Researcher: The target is a histidine kinase from a Gammaproteobacteria bacterium, possibly just one domain of it. Its sequence is: MINDLLEMAEVESDNFEPEFELVEITQLLNETKEMMMPAALEKRLSFDADYSSANLFVQTDKTRLQHVLLNLLTNAIKFTEKGKIEIGYKAVYYQRKLGIEIFVSDTGIGMSEEFKRKIFQEFAHEDGFSEINPTSTGLGMVIVKRIVEKLGGEITFESSKGRGSEFFIRLPLRVNKL

The starting design is a 63-residue minibinder: MNPQMKIFAYLSMFLDEKKINFTEEEAIQALKEFVKKQGIDEKELEKLLKDIKRIIKQYKEEQ

Modelled complex:
Amino acid sequence: MINDLLEMAEVESDNFEPEFELVEITQLLNETKEMMMPAALEKRLSFDADYSSANLFVQTDKTRLQHVLLNLLTNAIKFTEKGKIEIGYKAVYYQRKLGIEIFVSDTGIGMSEEFKRKIFQEFAHEDGFSEINPTSTGLGMVIVKRIVEKLGGEITFESSKGRGSEFFIRLPLRVNKL
Amino acid sequence: MNPQMKIFAYLSMFLDEKKINFTEEEAIQALKEFVKKQGIDEKELEKLLKDIKRIIKQYKEEQ
């Protein structure tokens, strides 16, 4: 998509700076889920939420983080013909700090071992992905990874062909000292 | 700052100050005393216990 190319150029810009603000994560995920719910319902997928019972606030760029989540959910719905989509988060300790871990999971077709090695490379796509969305430029996951890194975070995933996929975004919690 | 974020702020400070030798139970007891002193409803802490226990486990695994 031309939009993907423009977004990649923006993210790779030397002047790209996230606009950090205090973001209520439960509300952000609820808003994001509501935006994608019609697409999931159209395919008759269940779409569940699994949130920490804490109402966590994170210093992050709300718009950029939501864009990441929409990209992950769009892919999850696109590659799941039946079953469920799930979004959620929990508080974690990773890399010597408190953080949050947001996940997006699906029961879709999953990824081959070959494609898993390429998922964050430019113009990467799996044959099934190409056939389902021929207009894809293959930049969506590169953009996702770059945005998450600019937010100070990390993205990882677990997937196997025929068993769906699960993506994990980890961001520092950045609590104020007492 | 909402009560749950105060609890996480205290936990962050607790972990920075305690290097190794504490049990999960000791950490949770310290948190209970913190919420009592702050006038925070203990139910707020109870909502977070699953997260707190995970954090303590992960902290110990990184040591």

What is the site like?

Modeller: It combines strands and loops of the target, including the stretch from Ser52 to Phe57, the strand from Lys90 to Tyr93, Leu98, and the tail from Leu173 to Leu178. The binder meets it mainly with its first and third helices. None of these binders has been made or tested, so structures and binding effects alike are predictions. Every swap is in the binder, and each variant is compared with the incumbent, the best design so far.

Researcher: Characterise the binding outcome of Lys6Leu, Ala9Lys and Phe34Ile.

Modeller: Impaired binding is predicted. All three original residues touch the target's Leu178, though Lys6 only faintly, and none of the replacements holds that contact. Lys9 keeps just the target's Val175. Uncovering the hydrophobic Leu178 may be the cost, but no single swap can be blamed.

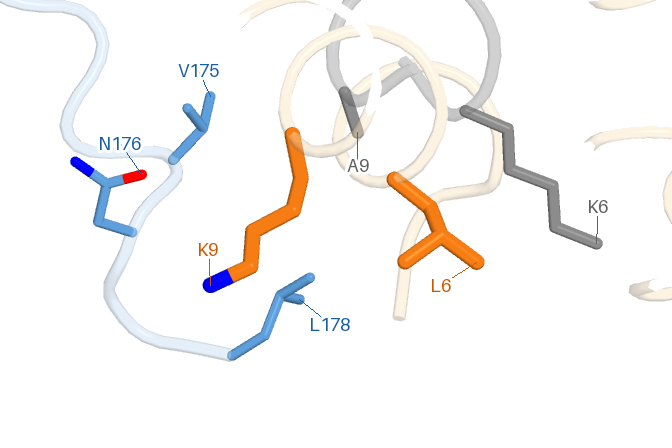
Ala9Lys and Lys6Leu near the target's Val175, Asn176 and Leu178, with old side chains gray, new ones orange and target residues blue. Only one of the repeated predictions is pictured each time, with dashes for its possible hydrogen bonds; some don't hold up in repeat predictions, and the text doesn't count them.

Researcher: Does Leu15Tyr confer improved recognition of the target?

Modeller: No, predicted recognition worsens sharply. Leu15, in the first helix, rests against the target's Tyr93, and with tyrosine there the binder has no reliable placement. Perhaps the larger, rigid ring does not fit.

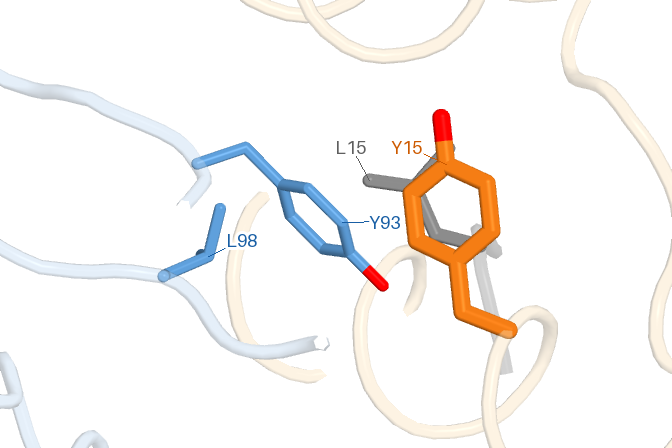
Leu15Tyr laid onto the earlier design's pose, beside the target's Tyr93 and Leu98.

Researcher: What happens to binding in the Met13Gln and Asp16Glu variant?

Modeller: It is predicted to go up, and this becomes the incumbent. Neither position in the first helix had a steady contact, and now Gln13 merely grazes the target's Leu178. Elsewhere, the binder's Gln4 gains packing on the target's Leu56 and a hydrogen bond to the Phe57 backbone, and the binder's Met5 reaches the target's Val175. Some other packing is lost, but the helix may sit better overall.

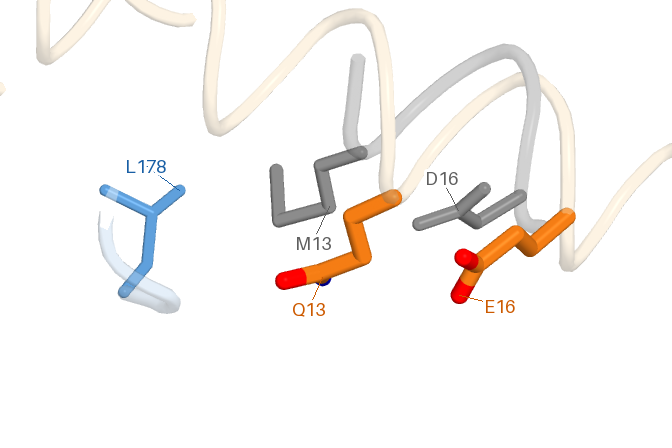
Met13Gln and Asp16Glu, shown with the target's Leu178.

Researcher: Characterise the outcome of Met5Phe, Arg54Ile and Tyr59Phe.

Modeller: Severely impaired binding is predicted. Phe5 keeps the target's Leu22 and Val175 and adds Phe57 and Val58, while Phe59 still lies against the target's Tyr93. Ile54 gives up arginine's packing on the target's Lys90 and its hydrogen bond to the Ala91 backbone. That loss might outweigh removing a positive charge near a lysine, though the swaps are not separated.

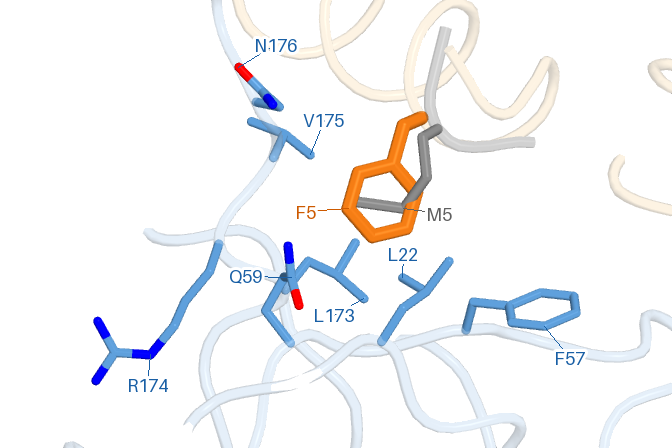
Met5Phe among target residues including Leu22, Phe57 and Val175.

Researcher: Does Asn2His improve recognition?

Modeller: Yes, predicted recognition improves, and His2 is carried forward. In the binder's opening loop, asparagine only brushes the target's Leu22 and Phe57, whereas histidine packs against both. Its ring plausibly covers these nonpolar side chains better than a small amide does. The binder's Arg54 also gains a hydrogen bond to the target's Ser53.

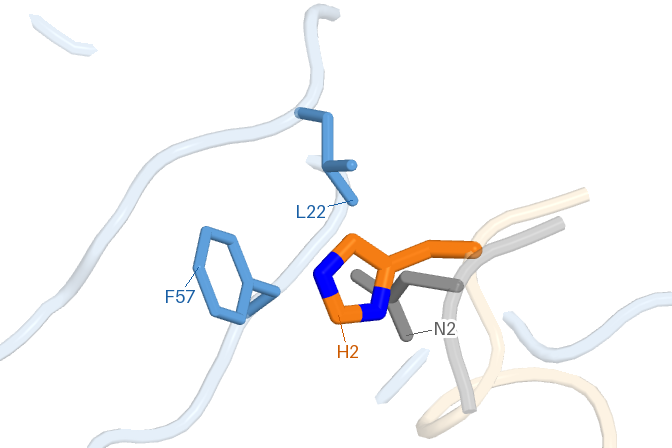
Asn2His beside the target's Leu22 and Phe57.

Researcher: What happens with Phe8Asn, Ala9Arg and Ile55Ser?

Modeller: Predicted binding drops steeply, with no dependable pose. Phe8 normally sits against the target's Leu56, Leu98 and Leu173, Ala9 against Val175 and Leu178, and Ile55 against Ala91 through Tyr93 and Leu98. Putting polar or charged groups at all three probably dismantles the hydrophobic centre of the interface.

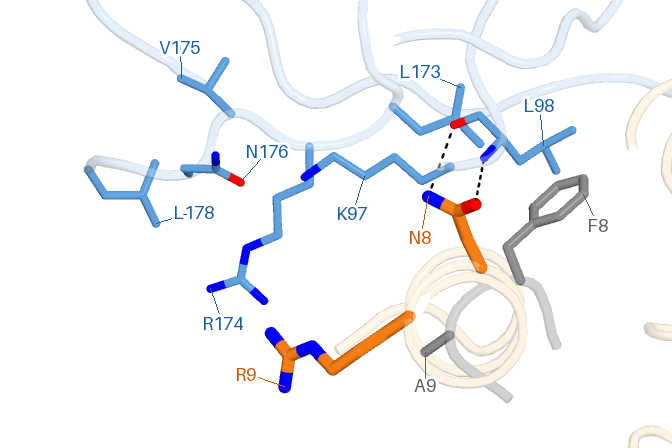
Phe8Asn and Ala9Arg near target residues including Leu98, Leu173, Val175 and Leu178.

Researcher: Characterise the outcome of Met5Ile, Gln13Phe and Leu15Asn.

Modeller: Greatly impaired binding is predicted, and the binder's position becomes uncertain. In the incumbent, Met5 packs on the target's Leu22 and Val175, while Gln13 and Leu15 only skim Leu178 and Tyr93 respectively. Branched isoleucine may lack methionine's reach, but any of the three could contribute.

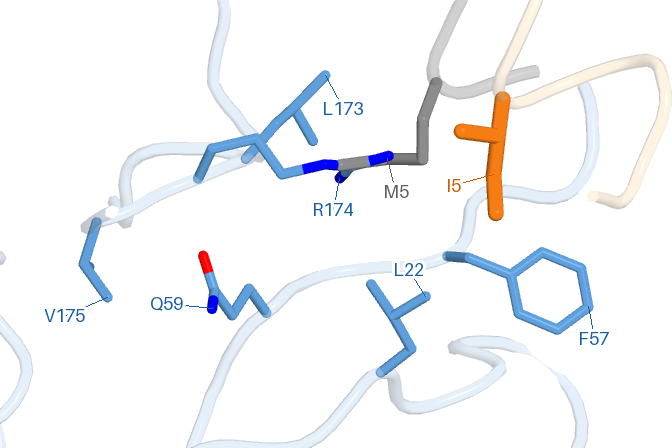
Met5Ile among target residues including Leu22, Phe57 and Val175.

Researcher: Do Ala9Leu and Glu62Thr confer improved recognition?

Modeller: No; predicted recognition is essentially unaffected, so the incumbent stays. Leu9 keeps the target's Val175 but loses Leu178, as do the binder's Tyr10 and Phe34. At the end of the third helix, Thr62 hardly reaches the target's Tyr93 and lacks glutamate's hydrogen bonds to the Gln95 and Arg96 backbone. The contacts do not explain why these losses are tolerated.

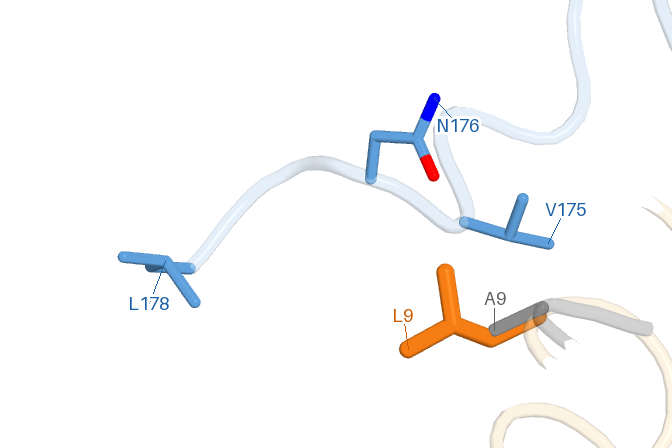
Ala9Leu near the target's Val175, Asn176 and Leu178.

Researcher: What happens to binding with Tyr10Ala, Ile55Val and Glu62Arg?

Modeller: It is expected to go down. Ala10 barely reaches the target's Leu178, which tyrosine packed against. Val55 keeps the target's Ala91 through Tyr93 but falls short of Leu98. Arg62 retains the target's Tyr93 without the backbone hydrogen bonds. The two smaller side chains may leave hydrophobic surface poorly covered.

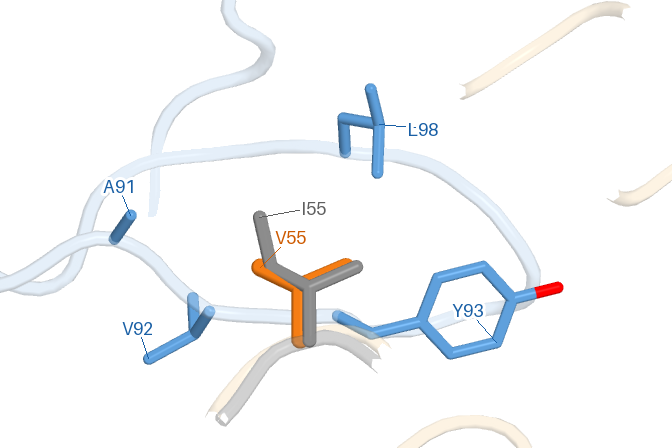
Ile55Val facing the target's Ala91, Val92, Tyr93 and Leu98.

Researcher: Characterise the outcome of Met5Lys, Phe8Tyr and Ile55Leu.

Modeller: Strongly impaired binding is predicted. Tyr8 and Leu55 keep their predecessors' partners, but Lys5 trades methionine's packing on the target's Leu22 and Val175 for glancing contacts. The binder's His2 also loses Leu22. A charge at position 5 is one suspect, and a hydroxyl at position 8 among the target's leucines is another.

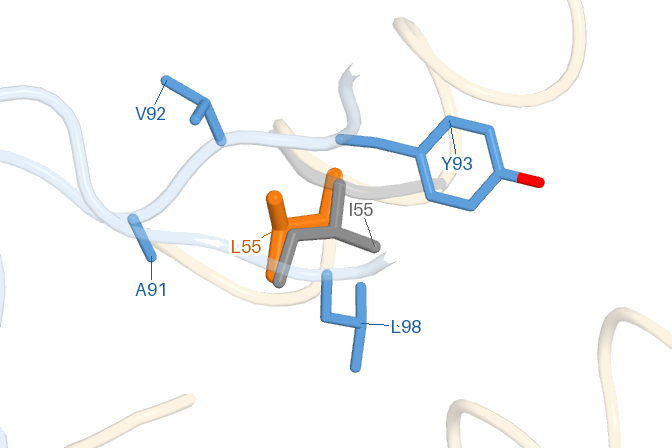
Ile55Leu facing the target's Ala91, Val92, Tyr93 and Leu98.

Researcher: Does Leu15Met confer improved recognition?

Modeller: No; predicted recognition is about the same, and Leu15 stays. Methionine packs against the target's Tyr93, which leucine now only grazes. A flexible nonpolar chain seems to fit where tyrosine does not, but the closer contact brings no clear benefit.

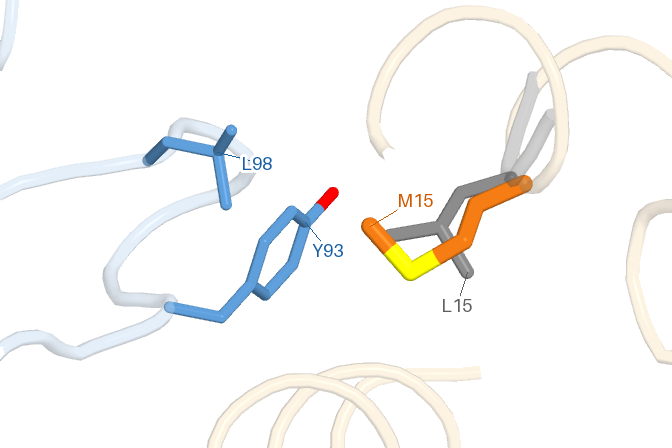
Leu15Met beside the target's Tyr93 and Leu98.

Researcher: What happens in the Ala9Glu, Tyr10Leu and Asp51Leu variant?

Modeller: Predicted binding falls a long way, and no trustworthy pose emerges. Asp51, in the third helix, hydrogen bonds to the target's Ser53 and the Ala54 backbone, which a leucine side chain cannot do. Glu9 would also put a charge by the target's Val175 and Leu178, and Leu10 removes a ring from Leu178. Each could do harm.

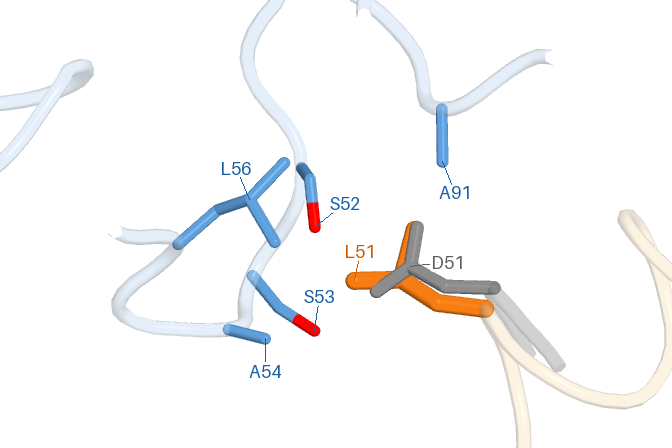
Asp51Leu near target residues including Ser52, Ser53, Ala54 and Ala91.

Researcher: Characterise the outcome of Ser12Asp, Asp51Glu and Glu62Ala.

Modeller: Improved binding is predicted, and all three join the incumbent. Glu51 hydrogen bonds to the target's Ser52 as well as Ser53, and its backbone partners shift from Ala54 to Ser53 and Ala91. Asp12 keeps serine's contact with the target's Leu98, and Ala62 keeps Tyr93 while shedding the backbone hydrogen bonds. Glutamate's longer reach is a plausible source of the gain, although no variant isolates it.

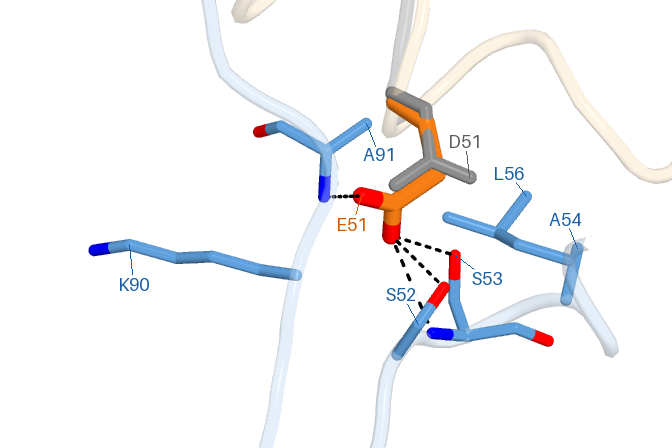
Asp51Glu near target residues including Ser52, Ser53, Lys90 and Ala91.

Researcher: Do Lys6Tyr, Arg54Met and Ile55Lys improve recognition?

Modeller: No, predicted recognition is far worse, with no settled placement. Lys6 had only brushed the target's Leu178. Met54 cannot supply arginine's side-chain hydrogen bonding, and Lys55 would bring a charge to the target's nonpolar Ala91, Val92 and Leu98. Those two seem the likelier causes.

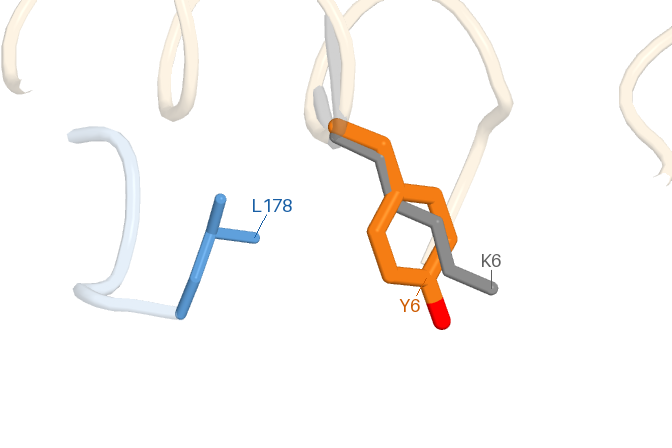
Lys6Tyr laid onto the earlier design's pose, with the target's Leu178.

Researcher: What happens to binding with Gln4Glu and Gln58Thr?

Modeller: It is predicted to go down sharply, and the pose becomes unreliable. Gln4 hydrogen bonds to the backbone of the target's Asn55 and Phe57. Gln58 bonds to the backbone of the target's Tyr93 and packs on Val92. Glutamate lacks the amide's hydrogen bond donor and threonine is shorter, so either attachment could fail.

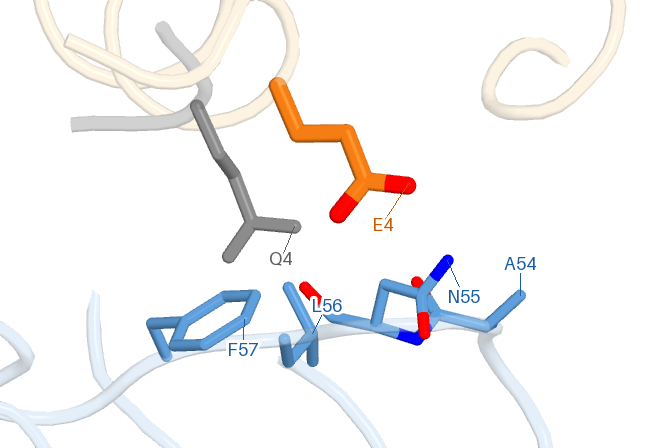
Gln4Glu alongside the target's Ala54, Asn55, Leu56 and Phe57.

Researcher: Characterise the outcome of Leu15Asn and Lys50Ile.

Modeller: Impaired binding is predicted. Ile50 packs on the target's Ser53 just as lysine does, and position 15 exchanges a faint contact with the target's Leu98 for one with Tyr93. The binder's Ile55 and Gln58 even regain packing on Tyr93, so the contacts do not account for the decline. Asparagine's poor helix propensity might contribute.

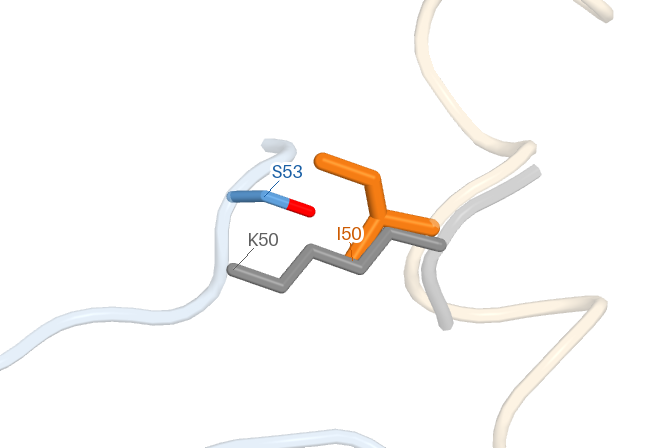
Lys50Ile beside the target's Ser53.

Researcher: Does Tyr10Asn confer improved recognition?

Modeller: No, predicted recognition worsens greatly. Tyr10 packs on the target's Leu178, whereas asparagine has no steady partner. The binder's Ala9 also loses the target's Val175 and Leu178, and Met5 slips from Val175 to Arg174. The ring therefore seems to help seat the first helix against the target's tail.

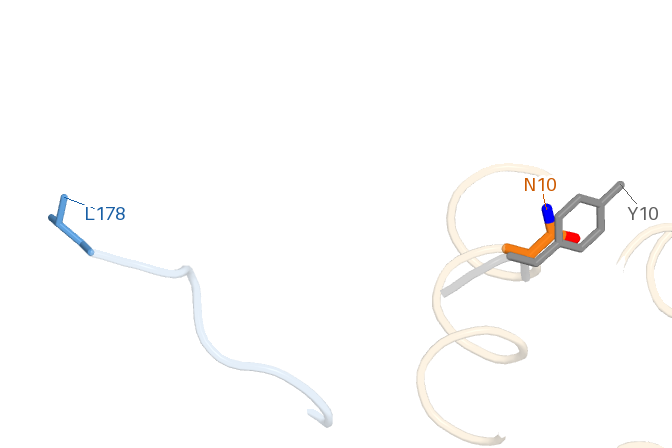
Tyr10Asn near the target's Leu178.

Researcher: Which design comes out best overall?

Modeller: The one carrying Asn2His, Ser12Asp, Met13Gln, Asp16Glu, Asp51Glu and Glu62Ala. It is predicted to bind far better than the start, with a confidently modelled interface. Its sequence is: MHPQMKIFAYLDQFLEEKKINFTEEEAIQALKEFVKKQGIDEKELEKLLKEIKRIIKQYKEAQ

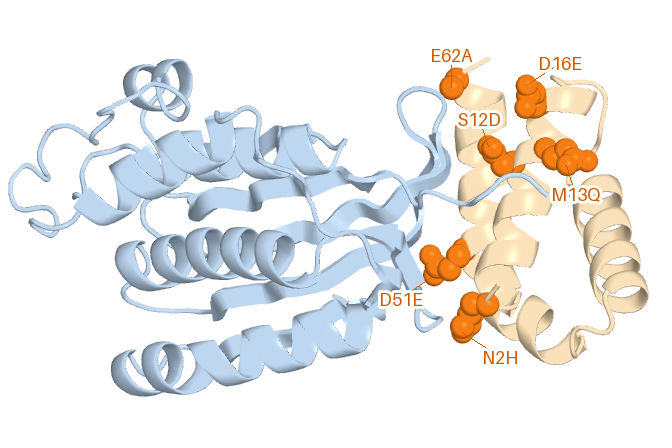
The final complex, with the target pale blue, the binder pale orange and side chains that differ from the start as orange spheres.

Researcher: What does this target want from a binder?

Modeller: The predictions favor a hydrophobic centre with hydrogen bonds around it. The binder's Phe8 and Ile55 cover the target's Leu98 and its nonpolar neighbours, Met5 spans Leu22 and Val175, and Ala9 and Tyr10 meet the tail, with Phe34 alongside at Leu178. The binder's Tyr59 rests on the target's Tyr93. Single swaps support histidine over asparagine at binder position 2, tyrosine over asparagine at 10, and leucine or methionine over tyrosine at 15.

Around that centre, the predictions favor keeping the binder's Gln4, Arg54 and Gln58 for hydrogen bonds to the target's backbone, and an acid at 51, glutamate in the best design, for the target's Ser52 and Ser53. Binder position 62 looks tolerant. They argue against charges at binder positions 5, 9 and 55, polar groups at 8, smaller side chains at 10 and 55, and nonpolar replacements at 51 and 54. Most of those warnings come from combined swaps, so they are less certain for any one position.